Reshaping a minibinder against a winged helix-turn-helix protein

The surface covered by the binder was a largely hydrophobic patch with polar edges, formed by helices from both ends of the target chain. The target was a winged helix-turn-helix domain-containing protein from an unclassified Polynucleobacter.

Target sequence: MMQYLSVFEALGNQTRLNAFNFIYRSGQNGARPKDIIEQYGLDSGTLDFHLKKLMAVNLITLRKGGTKGRYFPNQDLPKGLNQLFAEELLPH

The binder, 64 residues long, faced this patch with its second and third helices.

Starting sequence: MSFLEEVREIYREAREKYGSSPELEEVFEILLEKTEEFIKEGPSERNQELAVRMLHYFLFAMAQ

The two are predicted to dock like this:
């Protein structure tokens, strides 16, 4: 079950919010950490720290397709949260 | 309107709909504190809008 306060805290950081939005917009294709780093000018250690926080509250999952993985939005997001990101950030 | 003013308006709406309670007051104080931390980061205008909509969702979900 989603812990709303922990989720709000995880997304109440600009780096994590940007990373989650990027991952959400990537949808079923997934997001590579290097693409997120390039988009926002982050270092890999900083991003890794933030991605772990997003995983800890079950907002994203990591799937491996070789030596490196891709991050995906969790399919079990609460309906209201999923609707928020889907409607505000329509995929194209 | 400032981001903090929007947070307070959201709280007023929740209180109007669900009534006041110690749990609602505690949720609001936590959300206010985290909002202040977020503002200090200098978020983009789009991220501020997204944060407001998240705040609305979470406050009302927790107030139920």
């Amino acid at each position: 079950m989603m812990q709303y306060l922990s989720v709000f805290e995880a997304l109440g950081n600009q780096t994590r919010l940007n990373a989650f939005n990027f991952i959400y917009r990537s949808g079923q294709n997934g997001a590579r950490p290097k693409d997120i780093i390039e988009q926002y000018g982050l270092d890999s250690g900083t991003l890794d720290f933030h991605l772990k926080k997003l995983m800890a509250v079950n907002l994203i999952t990591l799937r491996k397709g070789g030596t490196k993985g891709r991050y995906f939005p969790n399919q079990d997001l609460p309906k209201g949260l999923n609707q928020l990101f889907a409607e505000e950030l329509l995929p194209h | 309107m400032s981001f903090l003013e929007e947070v307070r308006e959201i709280y007023r709406e929740a209180r109007e709909k669900y009534g006041s309670s110690p749990e609602l007051e505690e949720v609001f104080e936590i959300l206010l504190e985290k909002t202040e931390e977020f503002i200090k980061e200098g978020p983009s205008e789009r991220n501020q809008e997204l944060a407001v909509r998240m705040l609305h969702y979470f406050l009302f979900a927790m107030a139920q």

Every structure and binding outcome here was predicted, with no experimental measurement behind it. Each mutant was made from, and compared with, the best design so far, called the template.

The first mutant combined M54L and A61L in helix 3, where M54 had rested against target L11 and L84, and A61 against target Y4. It was predicted to engage the target less strongly than the starting design. Its placement was too uncertain to show why.

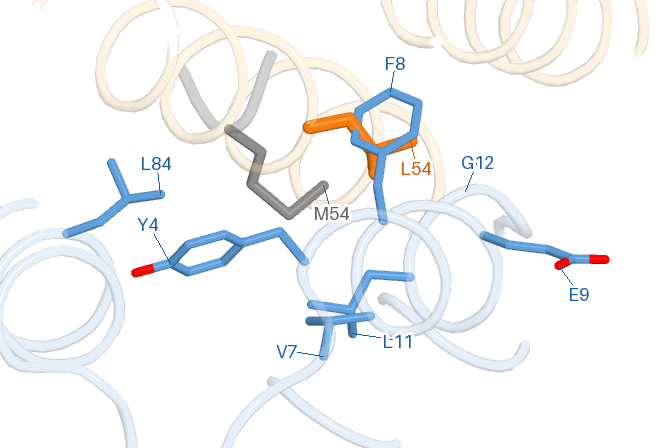
M54L overlaid on the starting pose, with the old side chain gray, the new one orange and target residues, including F8, L11 and L84, blue. Dashes in these pictures mark polar contacts in a single prediction; some don't hold up in repeat predictions, and the text doesn't count them.

Next came L31M and Y57L. In helix 2, L31 had touched target L5 and F8, while Y57 in helix 3 had met target Y4, G80 and L81. Taken as a pair, they were expected to bind less tightly than the template. No reliable binding mode emerged, so neither could be singled out.

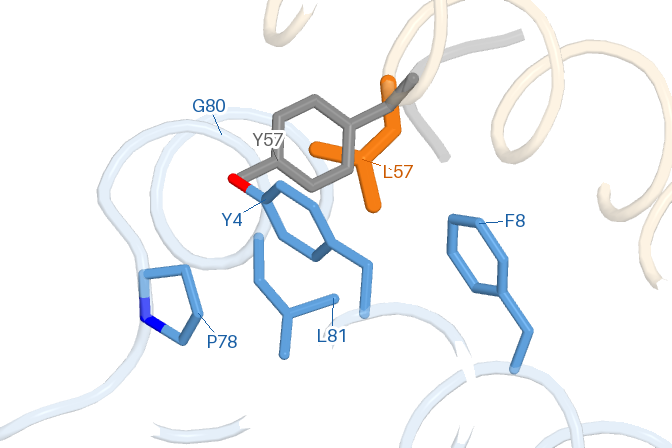
Y57L beside target Y4, P78, G80 and L81.

Consider L31M and M54L together with M62I, whose original methionine had lain against target Y4 and L5. This set greatly improved predicted binding and became the template. M31 kept target F8, L54 contacted target L84 and F85, and I62 met target M1 and Y4. Binder Y57 also gained a hydrogen bond to the backbone of target K79. Redistributing flexible and branched side chains probably improved the hydrophobic fit, although no single substitution could claim the credit.

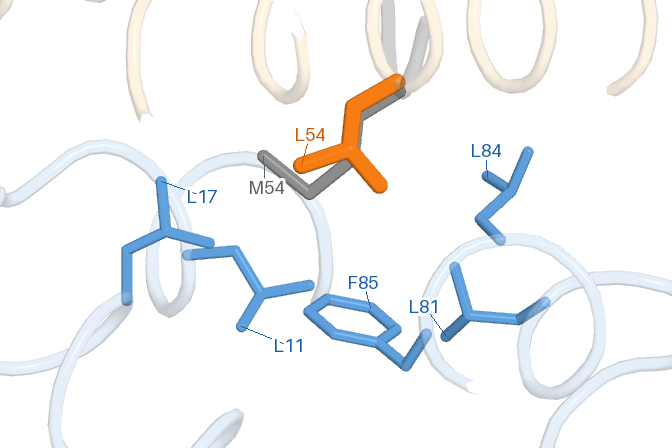
M54L among target L11, L17, L84 and F85.

P43A changed a loop residue that had grazed target Q14, and A61L enlarged the alanine against target Y4. In the model, this mutant engaged the target more strongly than the template, and both substitutions were kept. Each position retained its partner, while binder M31, L54 and Y57 picked up target L5, L11 and P78, respectively, and some other contacts lapsed. Leucine may have covered the tyrosine ring better, or losing proline may have relaxed the loop.

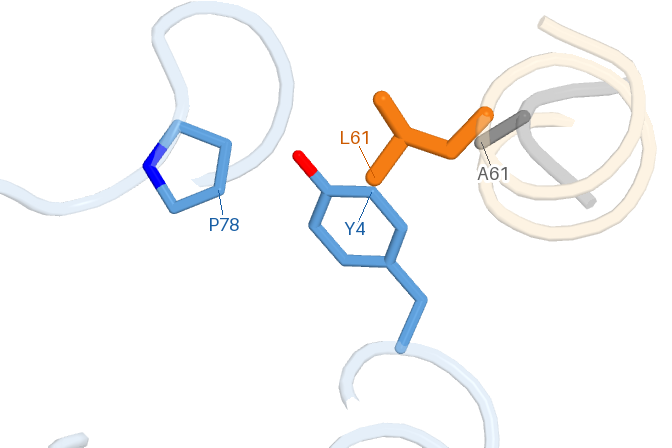
A61L with target Y4 and P78.

E25R reversed a charge in helix 2, at a position with no lasting target contact. Taken alone, it was predicted to bind less tightly than the template. The arginine found no partner either, but binder Y57 lost target P78 and its hydrogen bond to target G80, and I62 lost target L5. The effect was presumably indirect.

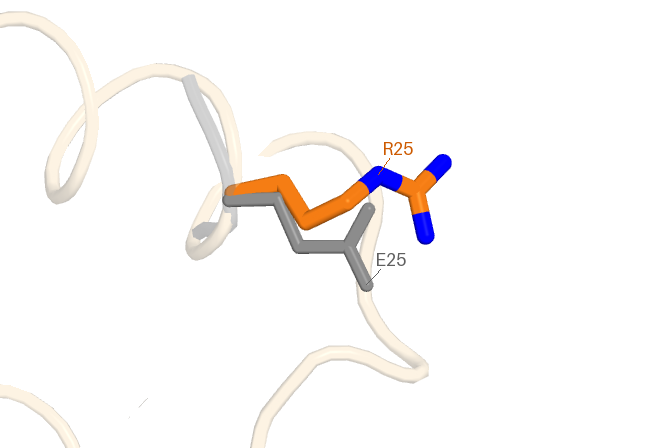
E25R, with no target residue near enough to be drawn.

Consider next R46E with L54V, both in helix 3. R46 had only brushed target L90, whereas L54 had nestled against target L11 and L84. The pair made computed binding much worse. E46 lay near the like charge of target E88, and V54 touched target F8 in place of its former partners. Repulsion and the shorter reach of valine were both plausible causes.

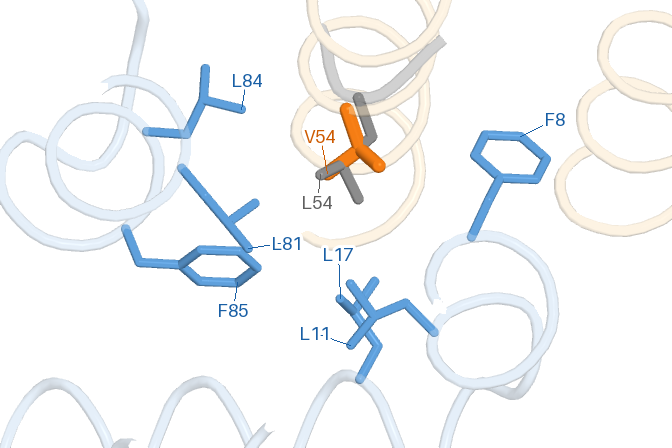
L54V amid target F8, L11, L84 and F85.

F38L, R53K and L61I came together. F38 in helix 2 had spanned target G12, N13, Q14 and L17, while R53 had leaned on target L84, and L61 on target Y4. The mutant was predicted to engage far less strongly than the template. L38 reached only G12 and N13, whereas K53 and I61 kept their partners, the lysine adding a salt bridge to target E87. Losing the broad aromatic face seemed the likeliest cost, though it was not tested separately.

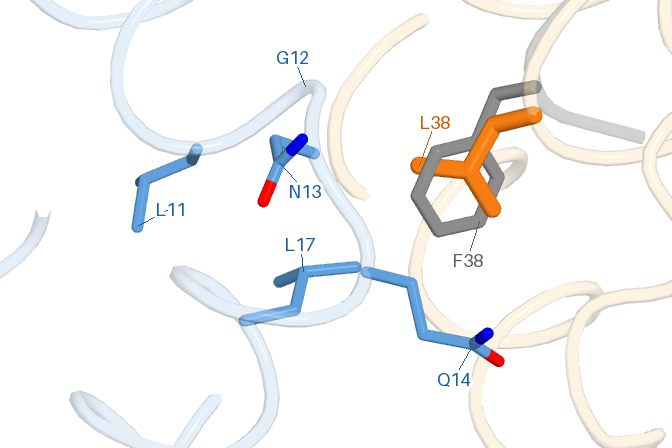
F38L opposite target G12, N13, Q14 and L17.

Another mutant carried V27T, I30V and F58L. V27 had contacted target L5, I30 had skimmed target E9, and F58 in helix 3 had sat among target Y4, V7, F8 and L81. Taken together, the substitutions were expected to loosen binding greatly, and the complex could not be modelled with confidence. Shrinking F58 and putting a hydroxyl beside L5 could each have eroded the hydrophobic packing.

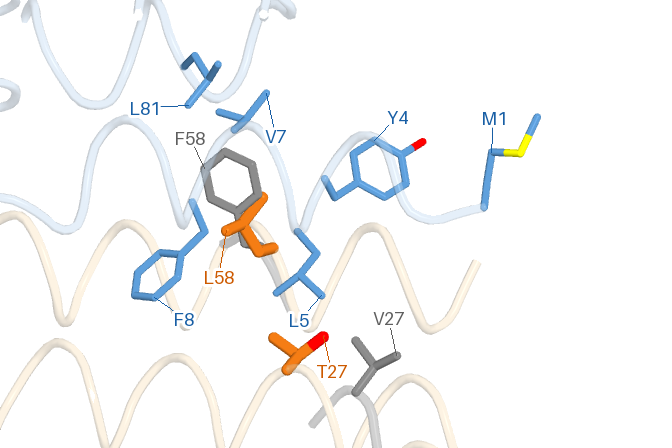
F58L and V27T with target Y4, L5, V7, F8 and L81.

Then consider M31A, L55F and F58K. All three original residues had touched target F8, with M31 also reaching target L5. Predicted binding fell sharply, leaving no dependable pose. A charged lysine in a hydrophobic pocket would be costly, though trimming M31 or enlarging L55 could also have contributed.

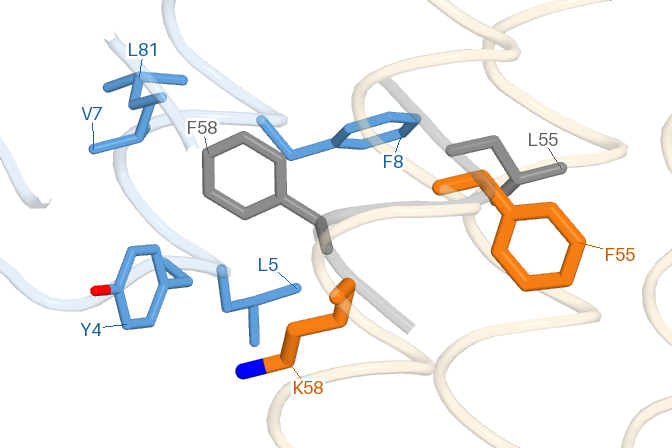
F58K and L55F near target Y4, V7, F8 and L81.

L55F was then made by itself, replacing a leucine whose only target partner had been F8. On its own, it was computed to bind far less tightly than the template. The new ring still met F8, but binder I30 and K34 gained contacts while M31 lost target L5, and Y57 lost target P78 and its hydrogen bond. The extra bulk seemed to have shifted the surrounding interface.

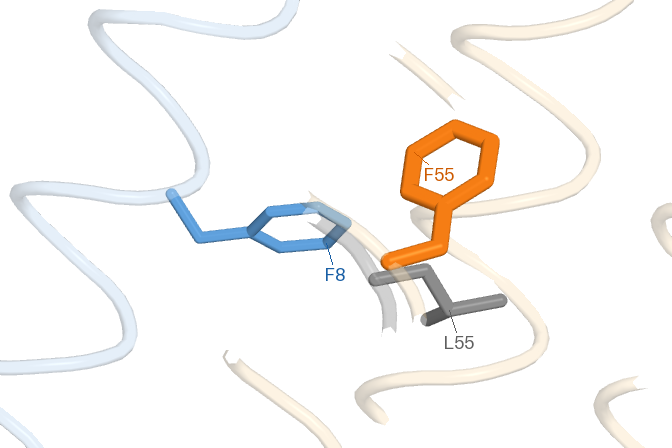
L55F next to target F8.

F38Y added a hydroxyl to the ring lying over target G12, N13, Q14 and L17, and R53H shortened the side chain against target L84. The modelled mutant engaged the target much less strongly than the template and could not be placed reliably. Perhaps the hydroxyl had no room, or histidine could not replace the long aliphatic stem of arginine.

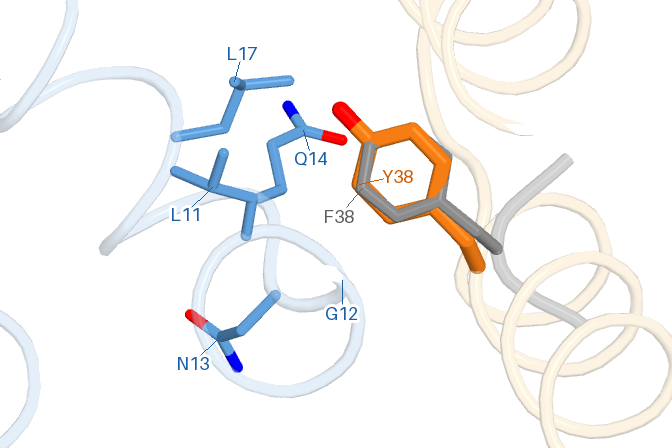
F38Y facing target G12, N13, Q14 and L17.

Consider Y57F, which removed the hydroxyl from a tyrosine that had contacted target P78, G80 and L81 and hydrogen-bonded to the G80 backbone. It worsened predicted binding. F57 lost the hydrogen bond but retained those neighbours and added target K79 and L84. Broader contact evidently brought no advantage, and the contacts alone did not settle why.

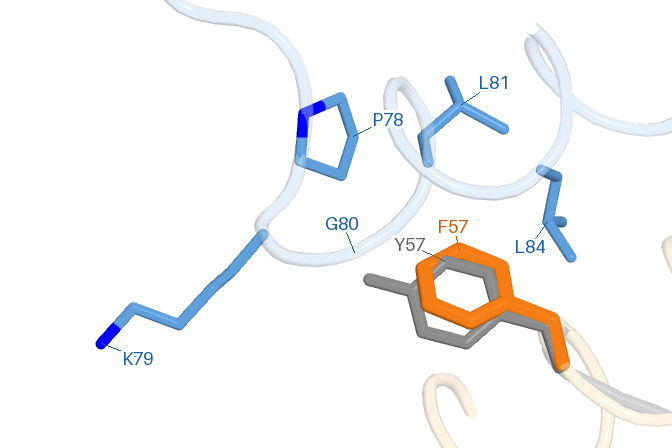
Y57F alongside target P78, K79, G80, L81 and L84.

E41K, L61H and I62F followed. E41 in helix 2 had lacked a steady target partner, L61 had covered target Y4, and I62 had met target Y4 and L5. As a group, they were expected to bind far less tightly than the template. Neither K41 nor H61 held a target contact, F62 lay against target M1 and Y4, and binder Y57 lost its hydrogen bond. Poorer hydrophobic packing at the end of helix 3 was one reasonable explanation.

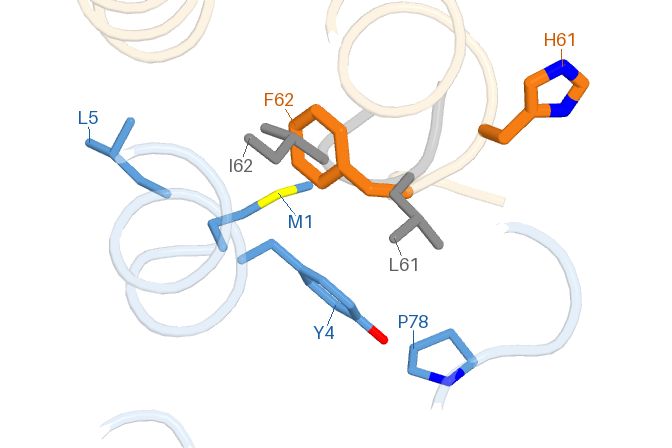
I62F and L61H with target M1, Y4, L5 and P78.

E41K was also paired with F58L, replacing the ring enclosed by target Y4, V7, F8 and L81. This mutant was predicted to engage far more weakly than the template, with no trustworthy pose. Both mutants containing F58L had now fared badly, suggesting that leucine underfilled the pocket, although neither isolated it.

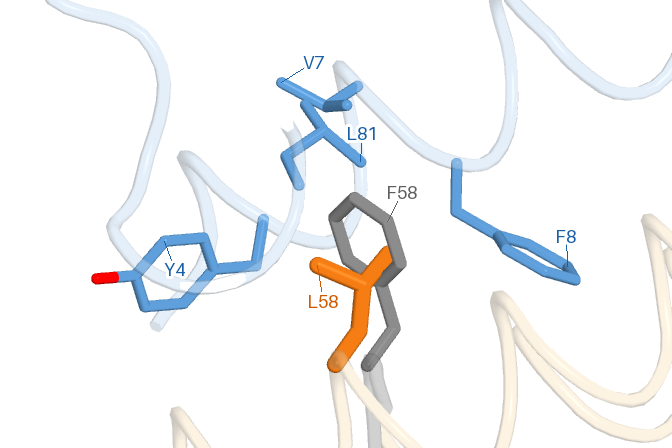
F58L among target Y4, V7, F8 and L81.

Now consider A43L, at the loop position that had glanced off target Q14, together with L61D, where leucine had lain on target Y4. Computed binding became much worse, and no convincing complex formed. A carboxylate would be a poor cover for an aromatic ring, but the larger loop residue could not be excluded as a cause.

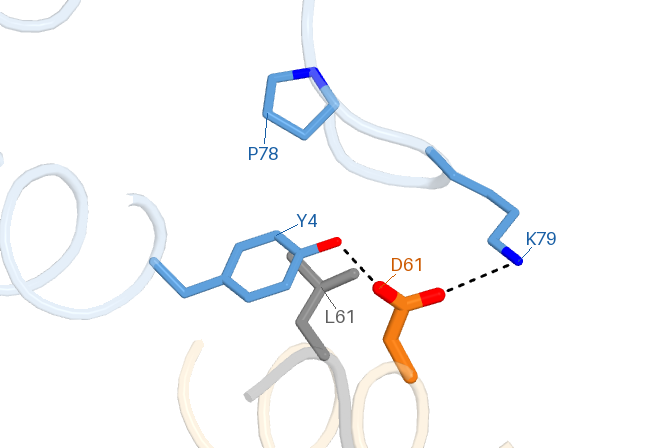
L61D near target Y4, P78 and K79.

Y57L replaced the tyrosine that had touched target P78, G80 and L81 and bonded to the G80 backbone. The mutant was predicted to engage the target more strongly than the template, and took its place. L57 contacted just G80 and L81, while binder F38 gained a backbone hydrogen bond to target Q14. The tyrosine's hydrogen bond was thus dispensable, and a compact leucine may have let the binder settle in a way that phenylalanine did not. Y57L had fared worse alongside L31M in the starting design, so its value apparently depended on the surrounding sequence.

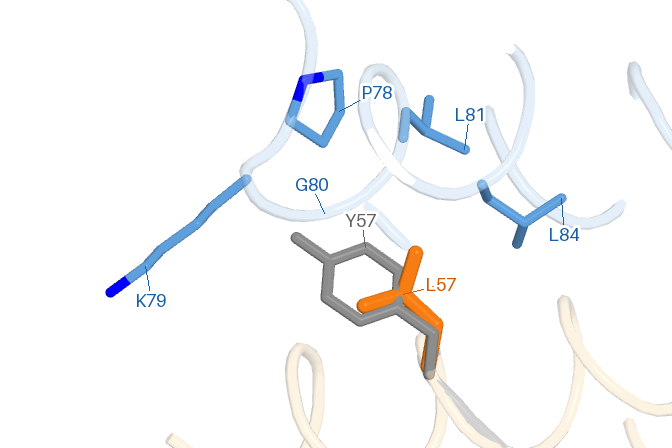
Y57L with target P78, G80, L81 and L84.

F58Y added a hydroxyl amid target Y4, V7, F8 and L81, while L61V shortened the side chain on target Y4. Taken together, they were expected to bind far less tightly than the template. The binder's position became uncertain, but burying an unpaired hydroxyl and uncovering Y4 were both credible penalties.

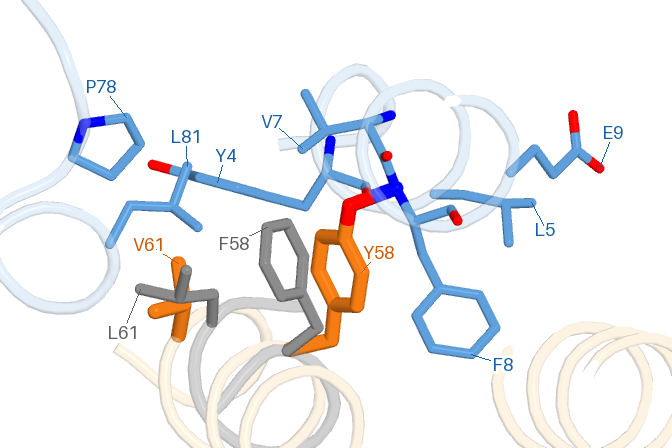
F58Y and L61V beside target Y4, V7, F8 and L81.

The best design overall carried L31M, P43A, M54L, Y57L, A61L and M62I. It was predicted to bind far better than the starting design, through a confidently modelled interface.

Final sequence: MSFLEEVREIYREAREKYGSSPELEEVFEIMLEKTEEFIKEGASERNQELAVRLLHLFLFLIAQ

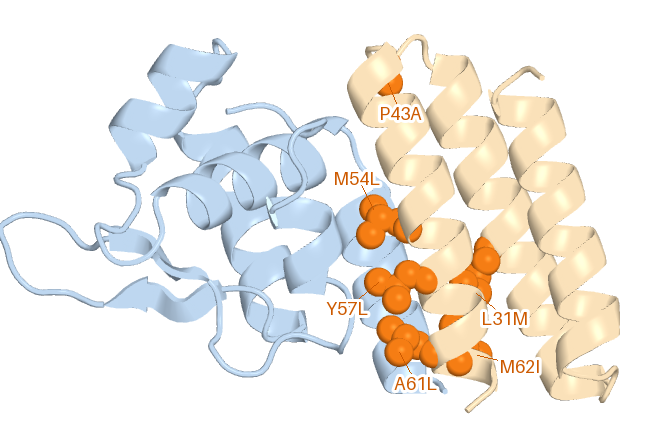
The whole final complex, with the target pale blue, the binder pale orange and side chains that differ from the start as orange spheres.

The predictions favored a closely fitted hydrophobic face with phenylalanine at binder positions 38 and 58, the first across target G12, N13, Q14 and L17, the second among target Y4, V7, F8 and L81. Around these they favored medium-sized nonpolar side chains: M31 and L55 on target F8, L54 on target L11 and L84, L57 on target G80 and L81, and L61 and I62 on target Y4. Several were supported only in combination. Binder L50, the hydrogen bond from N47 to target N18 and the salt bridge from R53 to target E87 also featured in the final interface, though their separate worth was untested.

The clearest thing to avoid was aromatic bulk at binder position 55, followed by phenylalanine at 57 or arginine at 25. With less certainty, since the substitutions came in groups, the predictions also disfavored shrinking or adding polarity to F38 and F58, shortening L54, placing a polar residue at 61, and bringing a negative charge close to target E88.